A tryptophan on a loop of the target, a Leptospira L,D-transpeptidase catalytic domain protein, sits in the middle of this binding site, with more aromatic side chains, some leucines and a lysine around it. The binder is a helical minibinder of 87 residues. All the structures and effects on binding described here come from a prediction model, not from laboratory tests.

Target sequence: MFRNPFIPLILFCVLWVGSLDADTDTTVNVKKSEKILTVIKSGKTILTIPISLGFEPKGAKNEEGDGKTPEGKYTIDYQIPEWAYYKALHISYPNKSQLEEAKKRKVKVGGGILIHGMKKHWNWFGHLHTYLNWTHGCIAVTNEEMDLLFQMVPVGSVIIIEP

Starting binder: MEEIIEKLESLIKNIYDYPVAELAKKARETAKELLKEVKDEASREIIKRTKESLGTDDGDYQILMLVLAYLLLIAKIDKADNNDSHQ

Folding the sequences together gives this model.
Amino acid sequence: MFRNPFIPLILFCVLWVGSLDADTDTTVNVKKSEKILTVIKSGKTILTIPISLGFEPKGAKNEEGDGKTPEGKYTIDYQIPEWAYYKALHISYPNKSQLEEAKKRKVKVGGGILIHGMKKHWNWFGHLHTYLNWTHGCIAVTNEEMDLLFQMVPVGSVIIIEP
Amino acid sequence: MEEIIEKLESLIKNIYDYPVAELAKKARETAKELLKEVKDEASREIIKRTKESLGTDDGDYQILMLVLAYLLLIAKIDKADNNDSHQ
């Protein structure tokens, strides 16, 4: 029995590489001043939804507890399919530069920045939540919108958070 | 109405001074008081549903910030509408 699975290995590698490239053409754009999130796929806007931000909506997050939503370019690096706020997408805040700057200021940079839904018994609020900025830095949407984001935004997607 | 507004403003300003369960209880009690004064049906529905949700789920500090700020918004709008109707 020879150890030469040449043909099966080549076919597997080719298919695997092709699948990875297909997942990178989605971008999430957040305009904090407008309180709007858009999903862009292959250059086309496919979703536009209203959002809530951290309770300090102006200025980029730079330390734990500041109540601010981050600004800049990040990645949606993993999903949380079930938790207290329904579902979530994790945003890769902080980046390396932000972490180093926080260390120089001798503060904790913070983390755990999500796009998330609403708690079960509060989902009736619907879009009423968007009249206020009430998170500690996360981006809040309705649970129905969170389901759309889970369908439309693959892990690895770029998110750009503008002022 | 002014007493309700002042209570809500104090709770929001000092929100982390209370355990979540006590803050939820205070929010529910304030919602009940607000229902005695607010006439607008859409606002009353929001207050009623808020009170019902607080009876089942205390929430957390984020939910309670949203709740208290919304009750305050309703109270201030109601106060402004009543003042305008007297003019």

That tryptophan is W122, and the binder surrounds it with helix 3, helix 4 and the loop between them. Each round makes one mutation in the best design so far.

We begin with I63Y, in helix 4, where the isoleucine lies against the target's Y85, K119 and W122. In this mutant, predicted binding is greatly diminished. The binder can no longer be placed reliably, and my guess is that a tyrosine is too large for the space between those side chains.

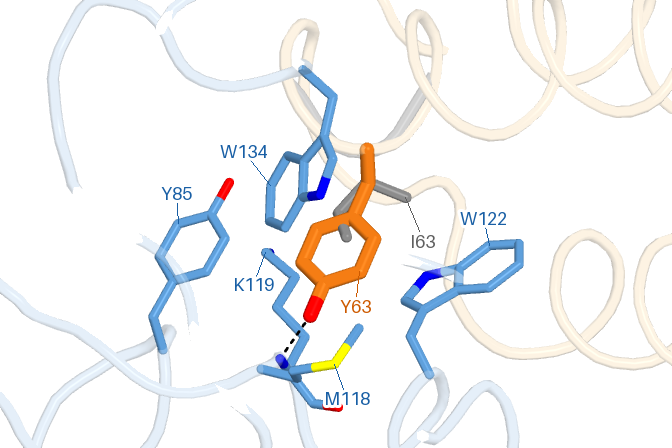
I63Y near target Y85, K119 and W122, with the old side chain gray, the new one orange and target residues blue. These views use one predicted model apiece and draw its polar contacts as dashes; only those that persist from model to model count as bonds in the text.

L66Y, one turn along, replaces a leucine nestled among the target's F125, H129, L132 and W134. Honestly, the prediction looks like a big step backward. There is no trustworthy complex to inspect, but this largely nonpolar hollow probably resists a rigid ring with a polar tip.

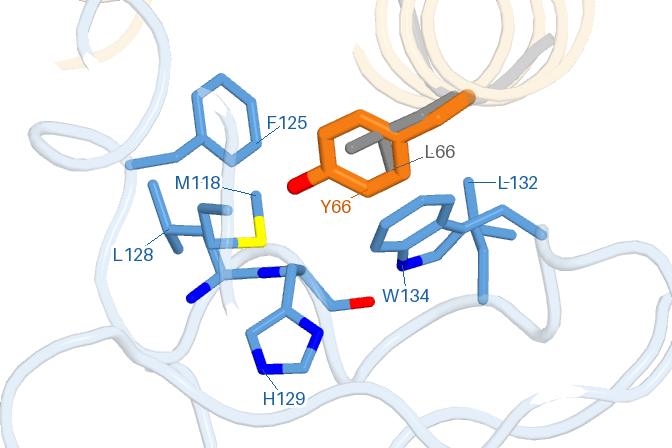
L66Y among target F125, H129, L132 and W134.

Q62Y alters a helix 4 glutamine that rests on the target's W134, T135 and H136 and hydrogen bonds to both the backbone and side chain of H136. The mutation is expected to weaken the complex severely. No convincing binding mode emerges, perhaps because the ring needs more room than the slender glutamine did.

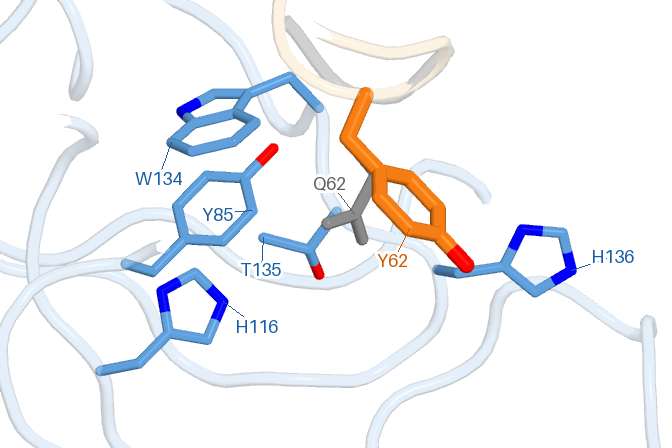
Q62Y beside target W134, T135 and H136.

Y70M, still on the starting design, replaces a helix 4 tyrosine lying across the target's F125, L128 and L132. Here predicted binding is enhanced, and the mutation is carried forward. Methionine touches the same residues, so the contacts alone do not explain the gain. I suspect a flexible chain without a hydroxyl fits this greasy patch more comfortably.

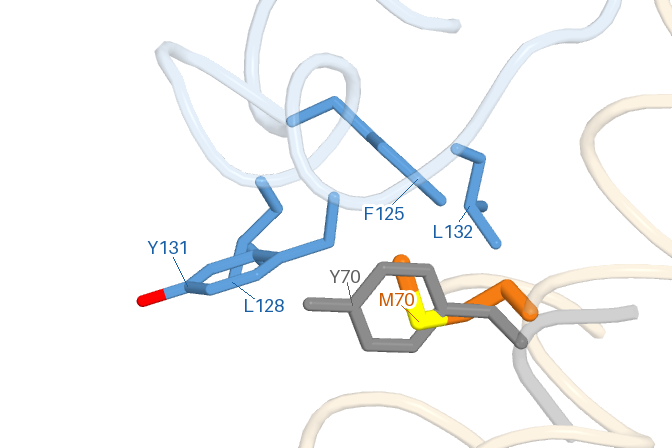
Y70M against target F125, L128 and L132.

R49Y takes us to helix 3, where the arginine leans on the target's W124. In the model this looks like a step backward, so arginine stays. Tyrosine still reaches W124, but a positively charged group may be the better partner for the electron-rich indole ring.

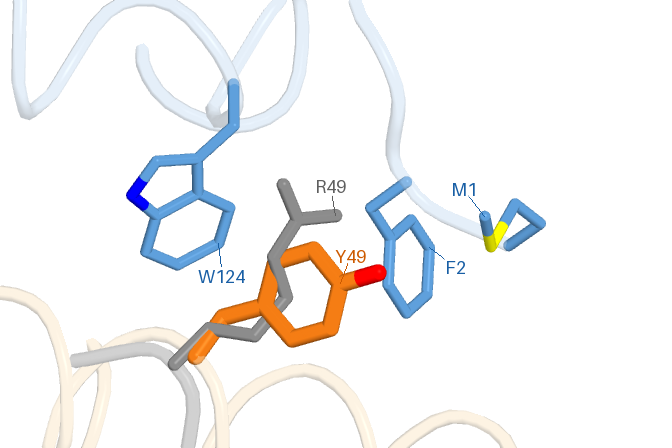
R49Y with target W124, M1 and F2.

Next door, T50H changes a threonine that sits against the target's W122. This is expected to weaken the complex a great deal. The binder's placement becomes uncertain, and I would infer that an imidazole cannot fit where the short threonine meets the tryptophan.

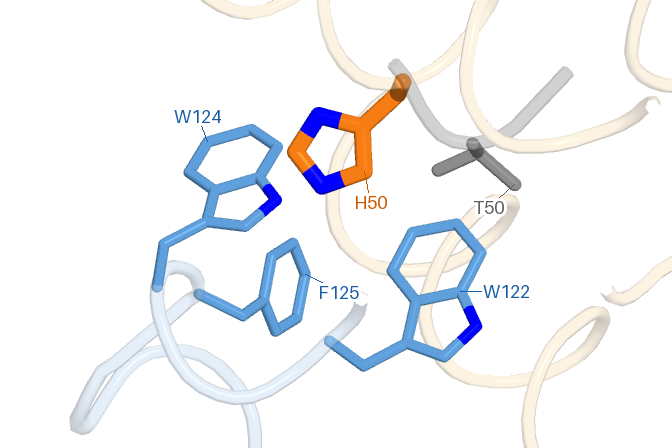
T50H near target W122, W124 and F125.

S53M replaces a helix 3 serine that touches the target's W122 and hydrogen bonds to W124 and the backbone of H121. Computed binding is diminished. Methionine lies against H121 and W122 but makes neither hydrogen bond, and the binder's T56 loses touch with H121. The added nonpolar surface apparently does not repay the loss of the hydroxyl.

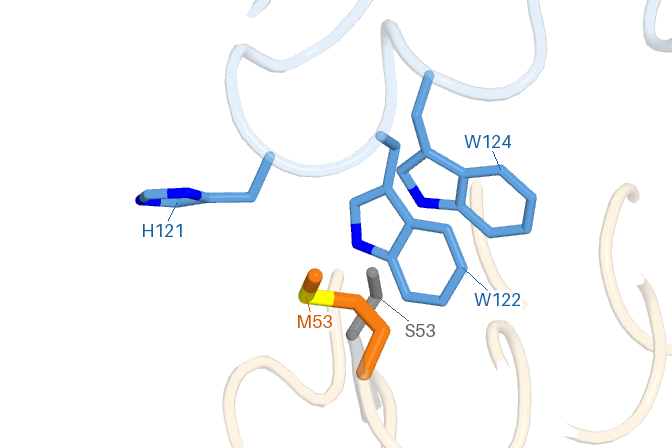
S53M beside target H121, W122 and W124.

Q62H returns to the glutamine, which in the best design so far contacts the target's W134, T135 and H136 and hydrogen bonds to H116 and the H136 backbone. Frankly, the prediction is a setback. Histidine meets target Y85, W134 and T135 without those hydrogen bonds. As with tyrosine, a stiff ring seems awkward in this spot.

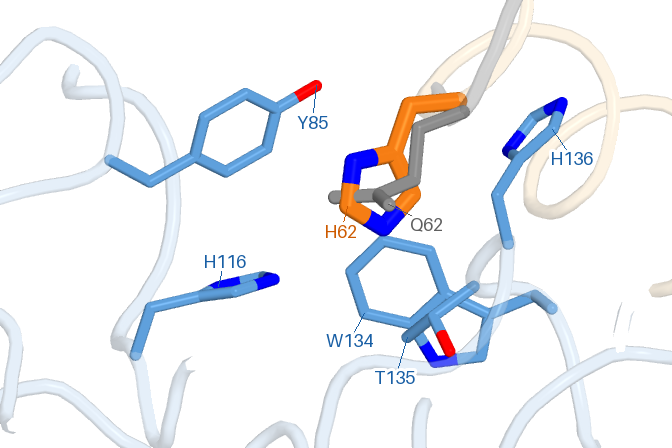
Q62H among target Y85, H116, W134, T135 and H136.

G59N puts a side chain on a glycine in the connecting loop that only grazes the target's K119. It is expected to strengthen the complex, and it joins Y70M in the best design so far. The asparagine hydrogen bonds to W122, while the binder's neighbouring D58 gains a salt bridge to K119 and hydrogen bonds to the target backbone at K120 and H121. Some packing on the target's H136 and W134 is lost, but the new polar contacts probably outweigh it.

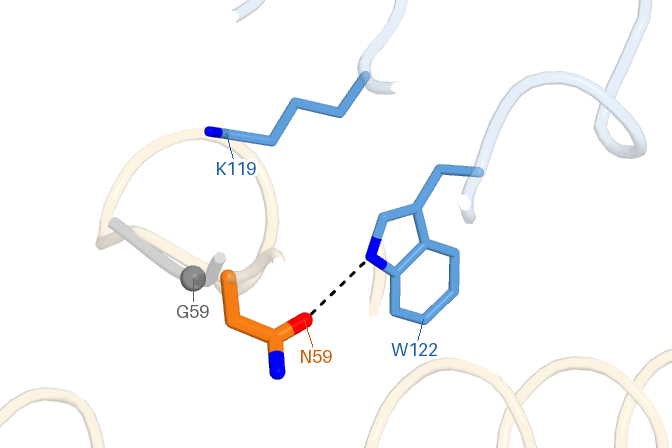
G59N near target K119 and W122.

V67A trims a helix 4 valine that touches the target's W122. Modelled binding is enhanced, and the alanine is kept. It still contacts W122, and now the binder's M65 reaches target W134, its L66 reaches target M118, and its I63 backbone hydrogen bonds to target Y85, although binder Q62 gives up hydrogen bonds to Y85 and H136. My reading is that the smaller side chain lets the helix settle closer.

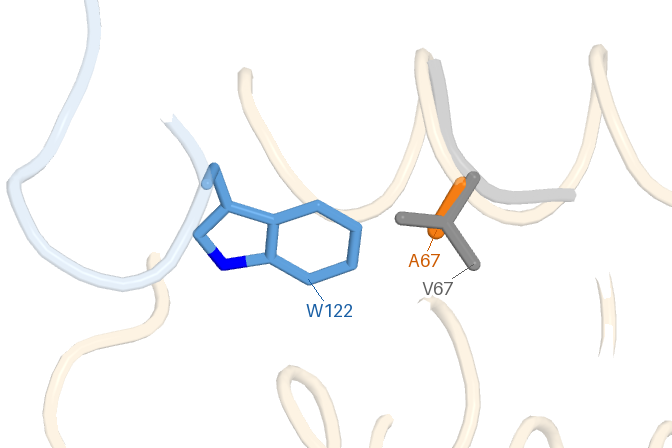
V67A against target W122.

Q62S shortens the glutamine, which at this stage lies on the target's Y85, W134 and T135 and hydrogen bonds to H116 and the H136 backbone. Honestly, the prediction looks like a wash, and glutamine stays. Serine keeps the W134 contact and hydrogen bonds to H136. Taken with the tyrosine and histidine results, this suggests that the position accepts short or long polar side chains, provided they are slim.

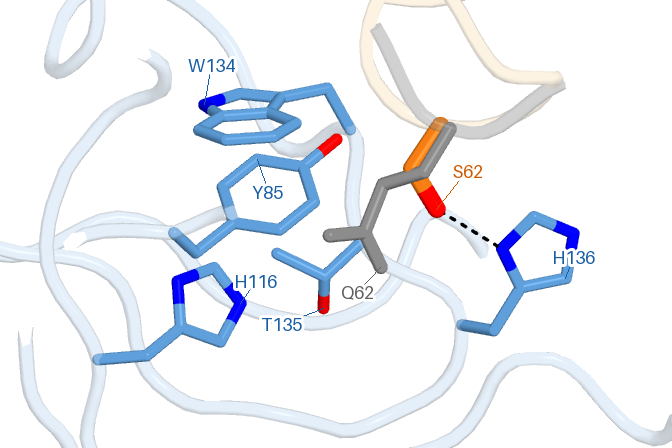
Q62S with target Y85, H116, W134, T135 and H136.

D58E lengthens the loop aspartate that forms a salt bridge with the target's K119. It is expected to leave the strength of the complex about unchanged, so aspartate remains. Glutamate lies along K119 and H121 and hydrogen bonds to that stretch of the target, but the salt bridge goes. So do the binder's N59 bond to W122, its I63 contact with K119 and its L66 contact with L132. The gains and losses presumably cancel.

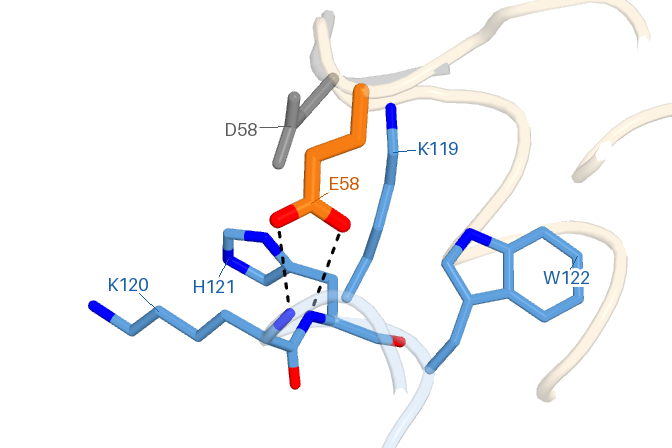
D58E beside target K119, K120, H121 and W122.

L54Y replaces a helix 3 leucine resting on the target's W122. Predicted binding is sharply diminished. Tyrosine still touches W122, but across the interface the binder's Q62 trades its contacts with target Y85 and H116 for a hydrogen bond to H136, and its M65 leaves target W134. The larger ring may be levering the binder out of position.

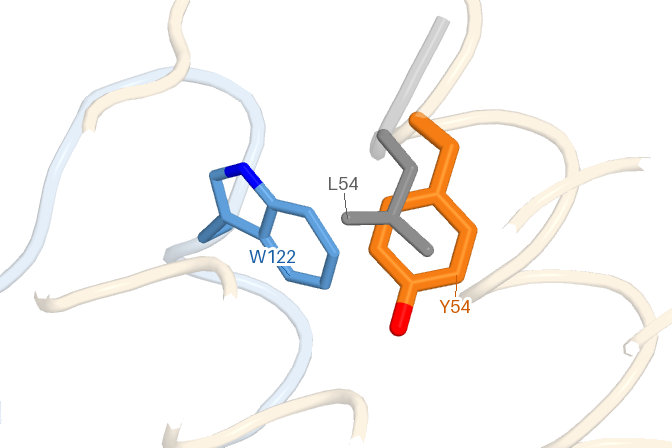
L54Y against target W122.

D60L changes a loop aspartate that lies against the target's Y85 and K119, with a hydrogen bond to the first and a salt bridge to the second. In the model this looks like a major step backward. No dependable complex is predicted, most likely because leucine can replace neither polar interaction.

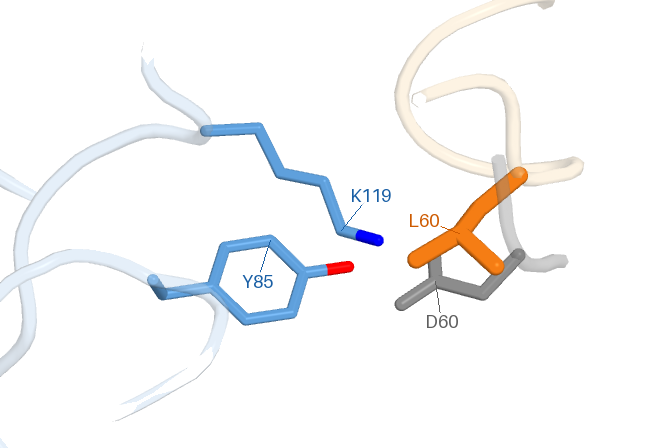
D60L near target Y85 and K119.

L66H revisits the leucine now enclosed by the target's M118, F125, H129, L132 and W134. It is expected to weaken the complex greatly. Histidine keeps F125, H129 and W134 but loses M118 and L132, while the binder's M65 and M70 lose W134 and L128 respectively. Binder Q62 does gain a hydrogen bond to H136. Like L66Y, this points to a hollow that prefers an aliphatic side chain to a ring bearing polar atoms.

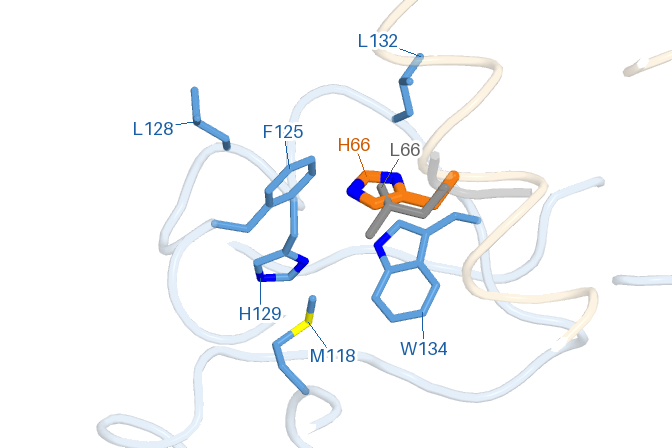
L66H among target M118, F125, H129, L132 and W134.

The best design of the series is Y70M+G59N+V67A. It is predicted to bind far better than the starting design, and its interface is modelled with confidence.

Final binder: MEEIIEKLESLIKNIYDYPVAELAKKARETAKELLKEVKDEASREIIKRTKESLGTDDNDYQILMLALAMLLLIAKIDKADNNDSHQ

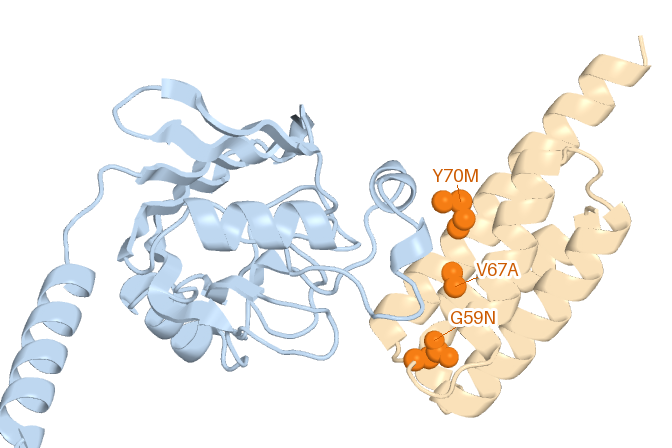
The whole final complex, with the target pale blue, the binder pale orange and the side chains of Y70M+G59N+V67A as orange spheres.

What the predictions favor against this target is a close fit of modest side chains around its aromatic ones. The target's W122 is best framed by the binder's T50, S53, L54, I63 and A67. Enlarging any of the first four lowers predicted binding, and at 67 alanine is preferred to valine. The nonpolar surface around the target's F125, L128 and L132 favors leucine at binder position 66 and methionine at 70, while target W124 is better served by arginine than by tyrosine at 49.

Among the binder's polar positions, the predictions favor a hydroxyl at 53, either acidic residue at 58, asparagine at 59 to hydrogen bond to W122, aspartate at 60 to hold Y85 and K119, and glutamine or serine at 62. They argue against making 53 or 60 nonpolar, and against answering the target's rings with more rings: every tyrosine or histidine introduced here weakens the modelled complex.